Target, a DUF3168 domain-containing protein from Rhodobacterales: MSYATSAALQMAIYDALQSDSAVSSVLSGHIYDALPSGSLPAIYALIGTEEARDRSDKTHSATLYLVTIRVISESAGFVGAKQAAGAICDAILGSNMVMTRGAISGCWFDRAYARSLKSGGREVSLRFRFHVDDRAITTV

Starting nanobody, numbered sequentially along the chain: QVQLVESGGGLVQAGGSLRLSCAASGFTVSTHAMAWYRQAPGKEREWVAAIYTPGGRTKYADSVKGRFTISRDNAKNTVYLQMNSLKPEDTAVYYCYVNIGLAYWGQGTQVTVSA

This is the structural model for those sequences.
């Protein structure tokens, strides 16, 4: 198992979300891998927690990544957050990601949940599964 | 079904040029990011170039910037890699790639650059 492709995956996710027009229309580019200091936008996405699991076999080096993306909205209702979450799903599953190290061999929606926040806002949390090959062992 | 078929590889002298083609079927090349990867024997697979949607924005590995150009022809449902100023270190099998929920790879085309 290798964690060496984790940064490349996070950058591919970030680039796919920032370059997607539907995501941009809802989030106005407010996509973060770490919460900025200071005031936050009314709606934004965090590329959040990651879990990596070995999925290598005798001929392929592979890692399963479970990546959480959280949509945070200050609005009292879920519609805005769910619209942003839908756009994120389409962008991630619509396949505008290319990794500069390793390659995505598969990408799936895993689960989502929606909850109210203590602040009075709303969260929609999305988790995706990425199978990532780092090294191909090819028999010709 | 999704299929990618590469062609255009061969033997070329250093400083020469080749154009690789990736004919796609089962999906539309204009709606998905596509890429070229390469692998030399005994080495890790290496990303070479990508073309994105919409708008056709491109990115290149530092090792090929200024020498290689990725493009697509939507009418032919085909992606190309124009390789100029080829070097012996460009010798590899070149693979076309798309991710449509699952990764699809072509069979590869051999490029050999002799000194």
């Amino acid at each position: 198992m290798s964690y060496a492709t984790s940064a490349a995956l996070q950058m591919a996710i970030y680039d796919a979300l920032q370059s997607d027009s539907a995501v941009s229309s809802v989030l106005s580019g407010h996509i973060y891998d770490a919460l900025p200091s200071g005031s936050l936008p009314a709606i934004y996405a965090l590329i959040g927690t990651e879990e990596a699991r070995d999925r290598s076999d005798k001929t392929h080096s592979a890692t399963l990544y479970l990546v959480t993306i959280r949509v945070i909205s200050e609005s009292a209702g879920f519609v805005g957050a769910k619209q942003a979450a839908g756009a994120i799903c389409d962008a991630i599953l619509g396949s505008n990601m290319v990794m500069t190290r390793g390659a995505i061999s598969g990408c799936w929606f895993d689960r989502a949940y929606a909850r109210s926040l203590k602040s009075g806002g709303r969260e929609v949390s999305l988790r995706f599964r990425f199978h990532v090959d780092d090294r191909a062992i090819t028999t010709v | 079904q999704v299929q990618l078929v590469e062609s255009g590889g061969g033997l070329v002298q250093a400083g020469g040029s080749l154009r690789l083609s990736c004919a796609a079927s089962g999906f539309t090349v204009s709606t998905h990011a596509m890429a070229w990867y390469r692998q030399a024997p005994g080495k890790e697979r290496e990303w070479v170039a990508a073309i994105y949607t919409p708008g056709g924005r491109t990115k290149y590995a530092d090792s090929v910037k200024g020498r290689f150009t990725i493009s697509r022809d939507n009418a032919k449902n085909t992606v190309y890699l124009q390789m100029n100023s080829l070097k012996p270190e460009d010798t590899a099998v070149y693979y076309c790639y798309v991710n449509i929920g699952l990764a699809y790879w072509g069979q590869g085309t051999q490029v050999t650059v002799s000194a």

All structures and binding outcomes here are computed predictions, with no measurements behind them.

## Serine at 99

The first variant put serine in place of Asn99, a CDR3 residue whose backbone hydrogen-bonded to the target's Ser95. Against the target, this form was predicted to perform worse than the starting design, which remained the running best. No reliable pose emerged, but the shorter side chain may have supported the loop less well.

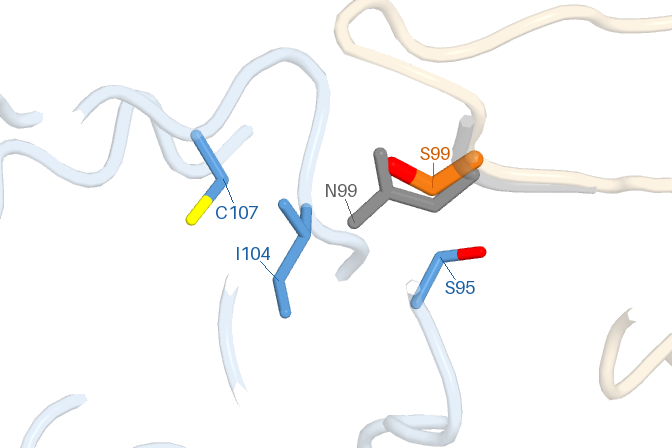
Serine in place of Asn99, overlaid on the earlier pose near target Ser95, Ile104 and Cys107, with the old side chain gray, the new one orange and target residues blue. Here and below, any dashes link polar atoms that lie close in one sampled model; the discussion ignores those that don't recur across predictions.

## Arginine at 53

In CDR2, arginine went in place of Thr53, whose backbone hydrogen-bonded to the target's Asn96. Predicted binding was greatly enhanced, and this became the running best. Arginine kept that bond, added one to the target's Gly94 backbone and packed against both residues, while the binder's Arg57 gained a hydrogen bond to target Ser19. The longer side chain probably reached surface that threonine could not.

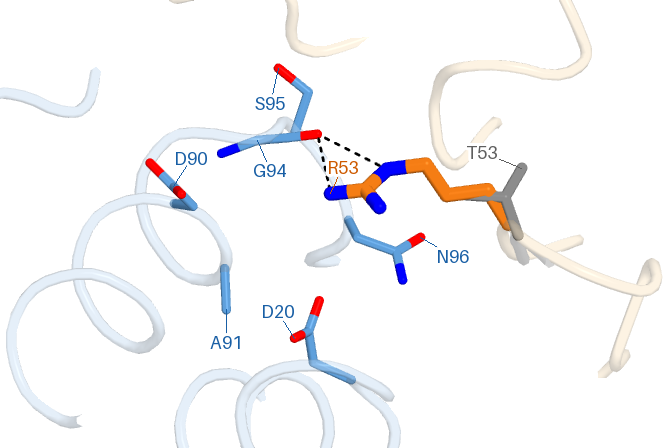
Arginine in place of Thr53, with target Asp90, Gly94 and Asn96.

## Aspartate at 55

Next came aspartate in place of Gly55, a CDR2 residue without lasting target contact. For this binder, the change was predicted to help binding, and it was carried forward. Aspartate made no lasting contact either, so any benefit was presumably indirect, perhaps through loop shape.

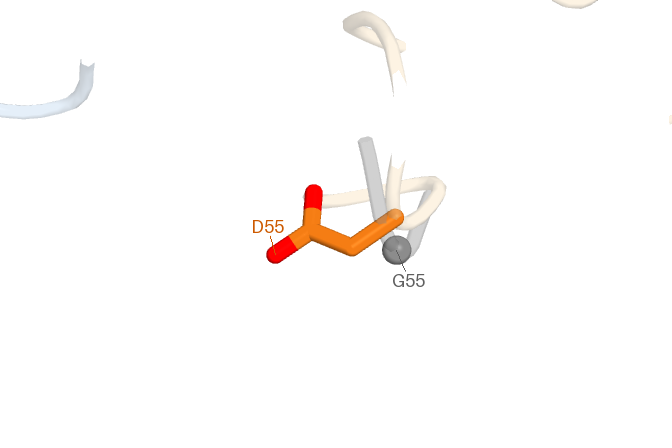
Aspartate in place of Gly55, with no target residue near enough to show.

## Glutamine at 31

Glutamine was tried in place of Thr31, which only grazed the target's Gly94 from CDR1. The variant showed a large loss in predicted affinity and was dropped. It had no dependable pose, and the faint original contact did not explain the loss.

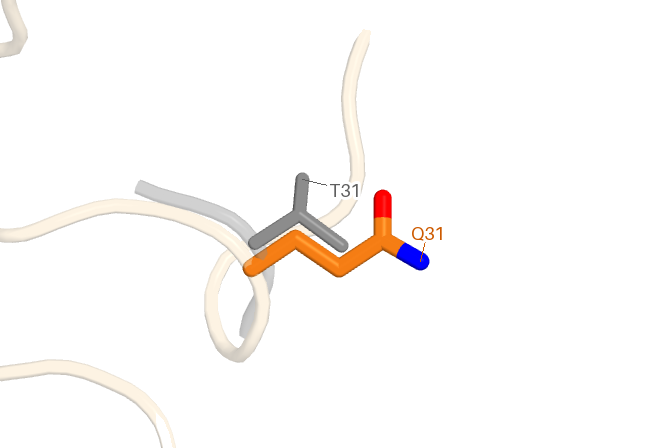
Glutamine in place of Thr31, with no target residue near enough to show.

## Glycine at 103

In CDR3, glycine went in place of Ala103, which packed against the target's Ser105 and shared a backbone-to-backbone hydrogen bond with it. Carrying glycine, the binder was expected to attach more firmly, and the change was kept. The packing disappeared but the bond stayed, and the binder's Gly101 regained a backbone bond to target Cys107 seen in the starting design. Losing the methyl group may have let the loop settle along this target strand.

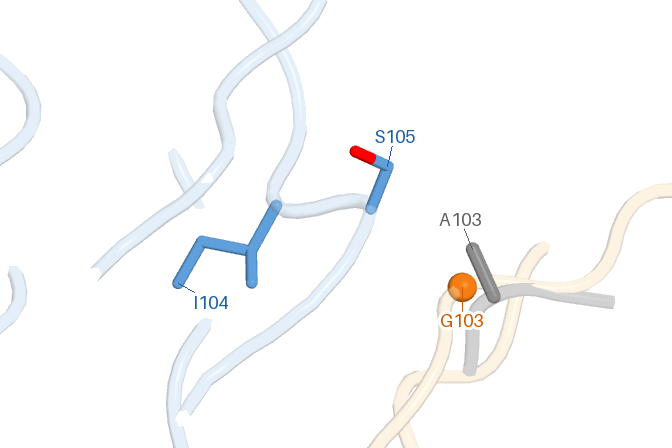
Glycine in place of Ala103, with target Ile104 and Ser105.

## Tryptophan at 99

This variant put tryptophan in place of Asn99, which now packed against the target's Ile104 besides bonding to Ser95. The change was predicted to be strongly detrimental relative to the running best. The model gave no trustworthy pose, and the double ring was plausibly too bulky.

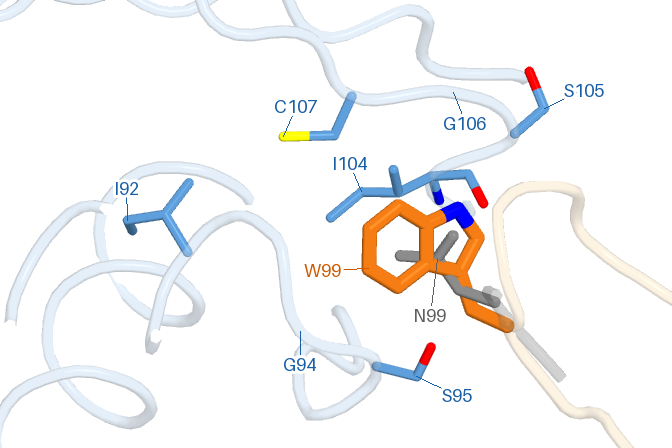
Tryptophan in place of Asn99, with target Ser95, Ile104 and Cys107.

## Tyrosine at 99

Tyrosine was then tried in place of Asn99, at the same spot beside the target's Ser95 and Ile104. This form was predicted to perform far worse than the running best. Its pose was also uncertain. With serine and tryptophan both disfavored, the site seemed to need something near asparagine's size and shape.

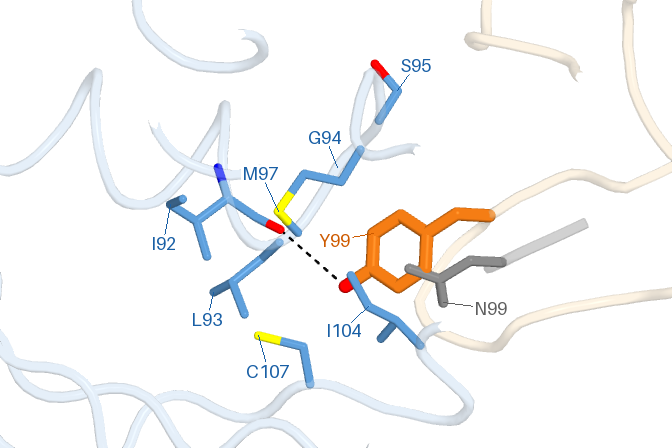
Tyrosine in place of Asn99, with target Ser95, Met97 and Ile104.

## Histidine at 97

Histidine went in place of Tyr97, a CDR3 residue that packed on the target's Ala103 and hydrogen-bonded to its Ile104 backbone. Predicted binding was sharply diminished, so tyrosine stayed. No convincing pose was found, but the shorter histidine probably could not reach as far as tyrosine's hydroxyl.

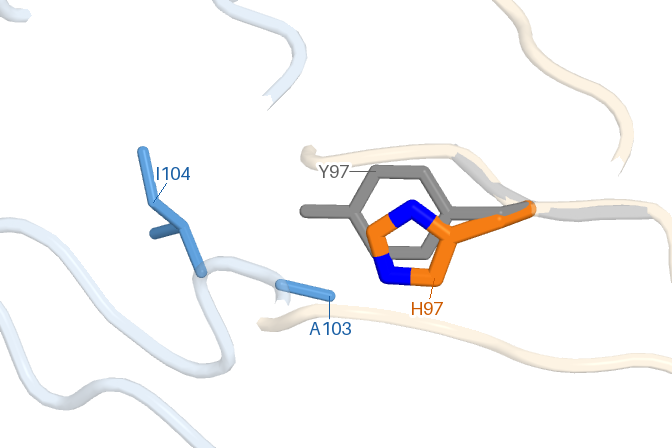
Histidine in place of Tyr97, overlaid on the earlier pose near target Ala103 and Ile104.

## Serine at 57

In CDR2, serine went in place of Arg57, which formed a salt bridge with the target's Asp15 and a hydrogen bond to its Ser19. The change was predicted to hinder binding greatly and was set aside. Serine held no stable contact. The binder's His32 also lost its packing on target Ser95, although Gly101 gained a backbone hydrogen bond there. Losing the charge pair with the target's helix was the likely cost.

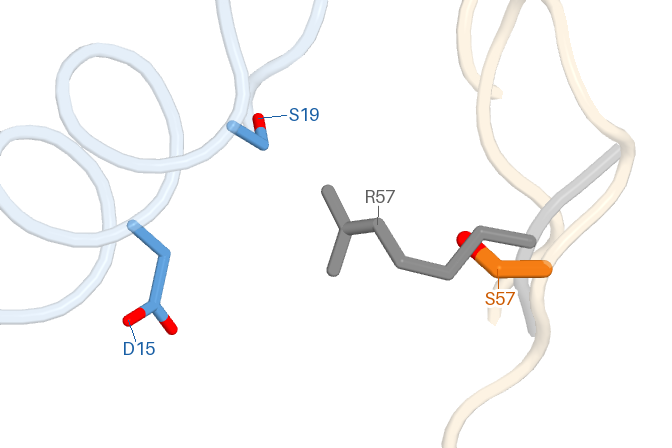
Serine in place of Arg57, with target Asp15 and Ser19.

## Tyrosine at 53

Tyrosine was put in place of Arg53, which packed against and hydrogen-bonded to the target's Gly94 and Asn96. The computed result was a large loss in affinity, so arginine stayed. Tyrosine kept both hydrogen bonds and the Asn96 packing, and the binder's Tyr37 gained packing on target Ala103, but the Gly94 packing was lost. Arginine's advantage over both threonine and tyrosine may have come from its flexible reach, or its positive charge near target Asp90.

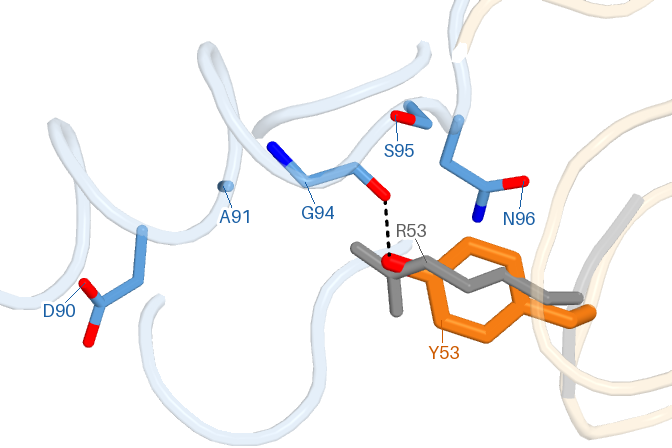
Tyrosine in place of Arg53, with target Asp90, Gly94 and Asn96.

## Histidine at 99

Histidine went in place of Asn99, the residue touching the target's Ser95 and Ile104. Carrying it, the binder was expected to attach much less firmly, and asparagine was retained. Histidine kept the backbone bond and packed against target Ser95, Ile104 and Cys107. The extra contact brought no predicted benefit, perhaps because a ring crowded a site suited to a compact amide.

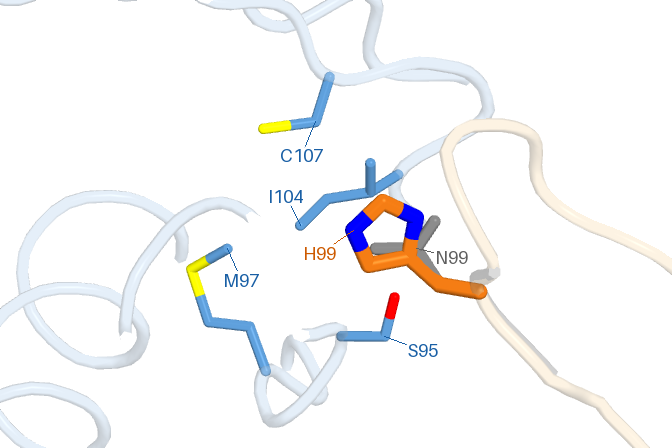
Histidine in place of Asn99, with target Ser95, Ile104 and Cys107.

## Asparagine at 33

In CDR1, asparagine went in place of Ala33, which paired its backbone with the target's Ser95 and packed on Asn96. Relative to the running best, the change was predicted to be highly detrimental. The complex could not be modelled with confidence; such a close backbone approach may have left little room for a larger side chain.

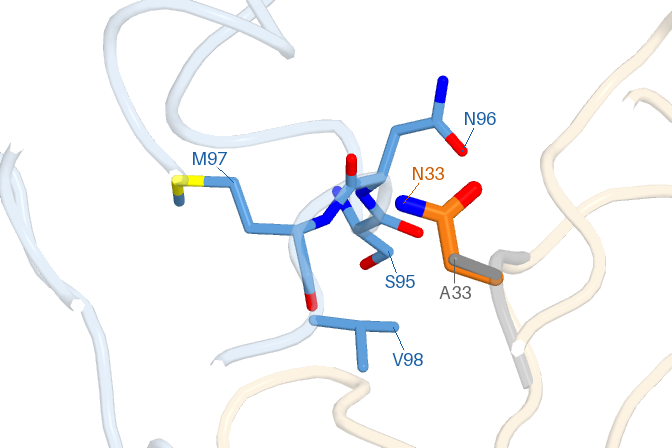
Asparagine in place of Ala33, overlaid on the earlier pose near target Ser95, Asn96 and Val98.

## Asparagine at 52

Asparagine was tried in place of Tyr52, a CDR2 residue resting against the target's Asn96 and Val98. This form was predicted to perform far worse than the running best. It lacked a reliable pose, but a small polar group would probably cover valine less well than an aromatic ring.

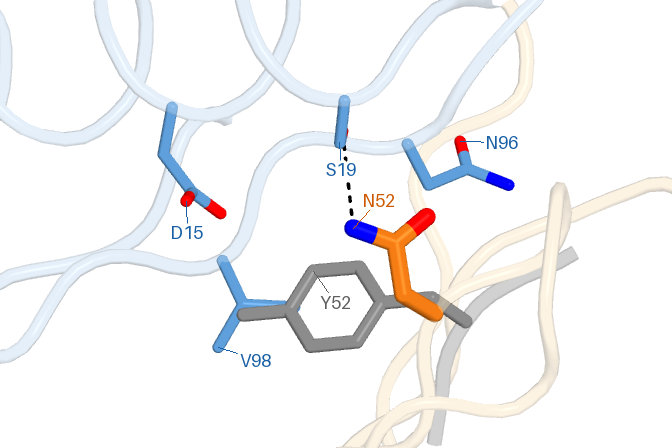
Asparagine in place of Tyr52, with target Asn96 and Val98.

## Tryptophan at 50

Tryptophan went in place of Ala50, which lay against the target's Val98 from CDR2. Predicted binding was greatly diminished, so alanine stayed. No pose was dependable. Although tryptophan is hydrophobic, it may have filled the space that the valine needed.

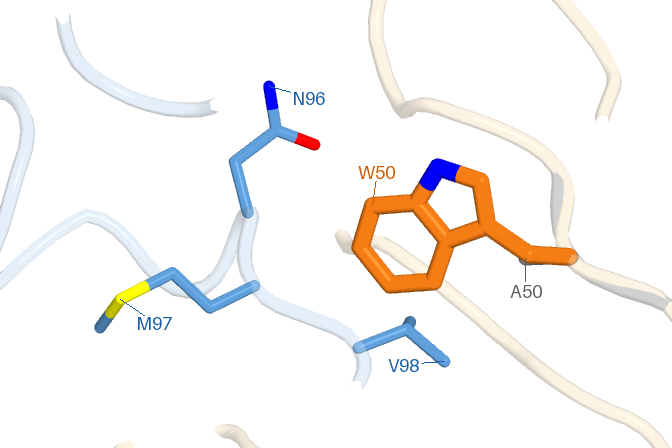
Tryptophan in place of Ala50, overlaid on the earlier pose near target Asn96, Met97 and Val98.

## Serine at 103

Serine was put in place of Gly103, the CDR3 backbone partner of the target's Ser105. The change was predicted to hinder binding severely and was not kept. The pose was uncertain, but glycine's lead over both alanine and serine suggested a need for backbone freedom or an unobstructed approach.

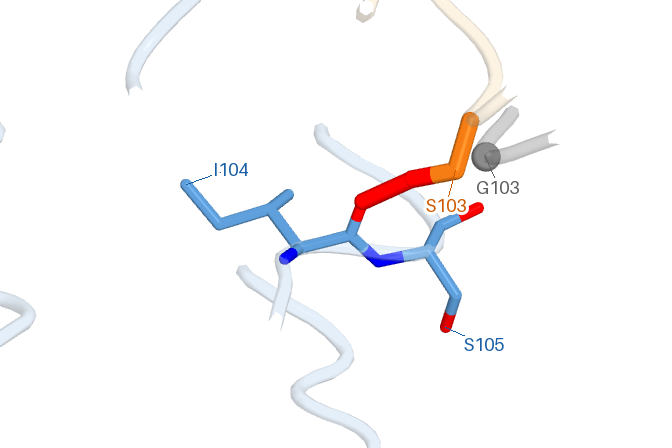
Serine in place of Gly103, with target Ile104 and Ser105.

## Lysine at 52

Lysine went in place of Tyr52, the ring lying against the target's Asn96 and Val98. The variant showed a large loss in computed affinity and was dropped. It too gave no credible pose. Like asparagine, lysine lacks a broad, flat face, which this patch probably favored.

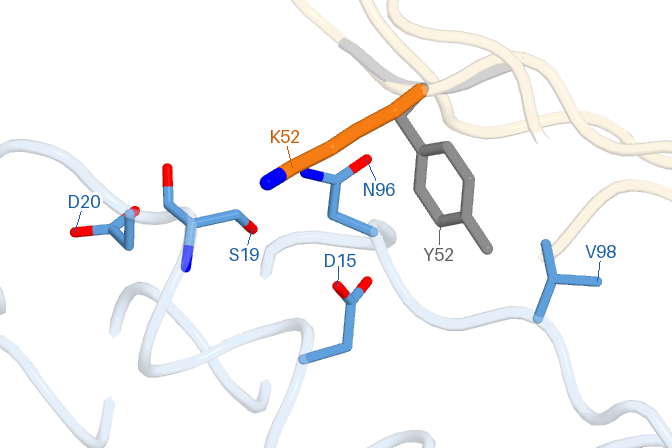
Lysine in place of Tyr52, with target Asp15, Asn96 and Val98.

## The resulting design

The overall best carried arginine in place of Thr53, aspartate in place of Gly55 and glycine in place of Ala103. It was predicted to bind far better than the starting design, with moderate confidence in the modelled interface.

Final sequence: QVQLVESGGGLVQAGGSLRLSCAASGFTVSTHAMAWYRQAPGKEREWVAAIYRPDGRTKYADSVKGRFTISRDNAKNTVYLQMNSLKPEDTAVYYCYVNIGLGYWGQGTQVTVSA

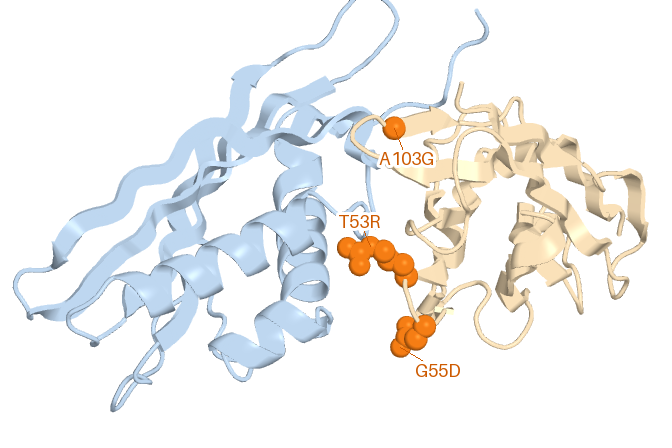
The final complex, with the target pale blue, the binder pale orange and the changed side chains as orange spheres.

## What the predictions favored

Along the target's loop from Gly94 to Val98, the predictions favored a long, positive arginine at binder position 53, an aromatic ring at 52 and small side chains at 33 and 50. At the target's helix they favored Arg57, which shared Asp15 with the binder's Lys59. Aspartate was preferred to glycine at binder position 55, and threonine to glutamine at 31, for reasons the contacts left open.

Against the target's strand from Ala103 to Cys107, the preferred CDR3 offered Tyr97 for packing and hydrogen bonding, a compact Asn99, and backbone bonds from Gly101 and Gly103. Framework residues also took part, including Trp47 on target Val98 and Glu44 paired with target Arg101, but they were never varied.

The predictions argued against rings or serine at binder position 99, added bulk at 33, 50 or 103, and giving up either arginine or the tyrosines at 52 and 97.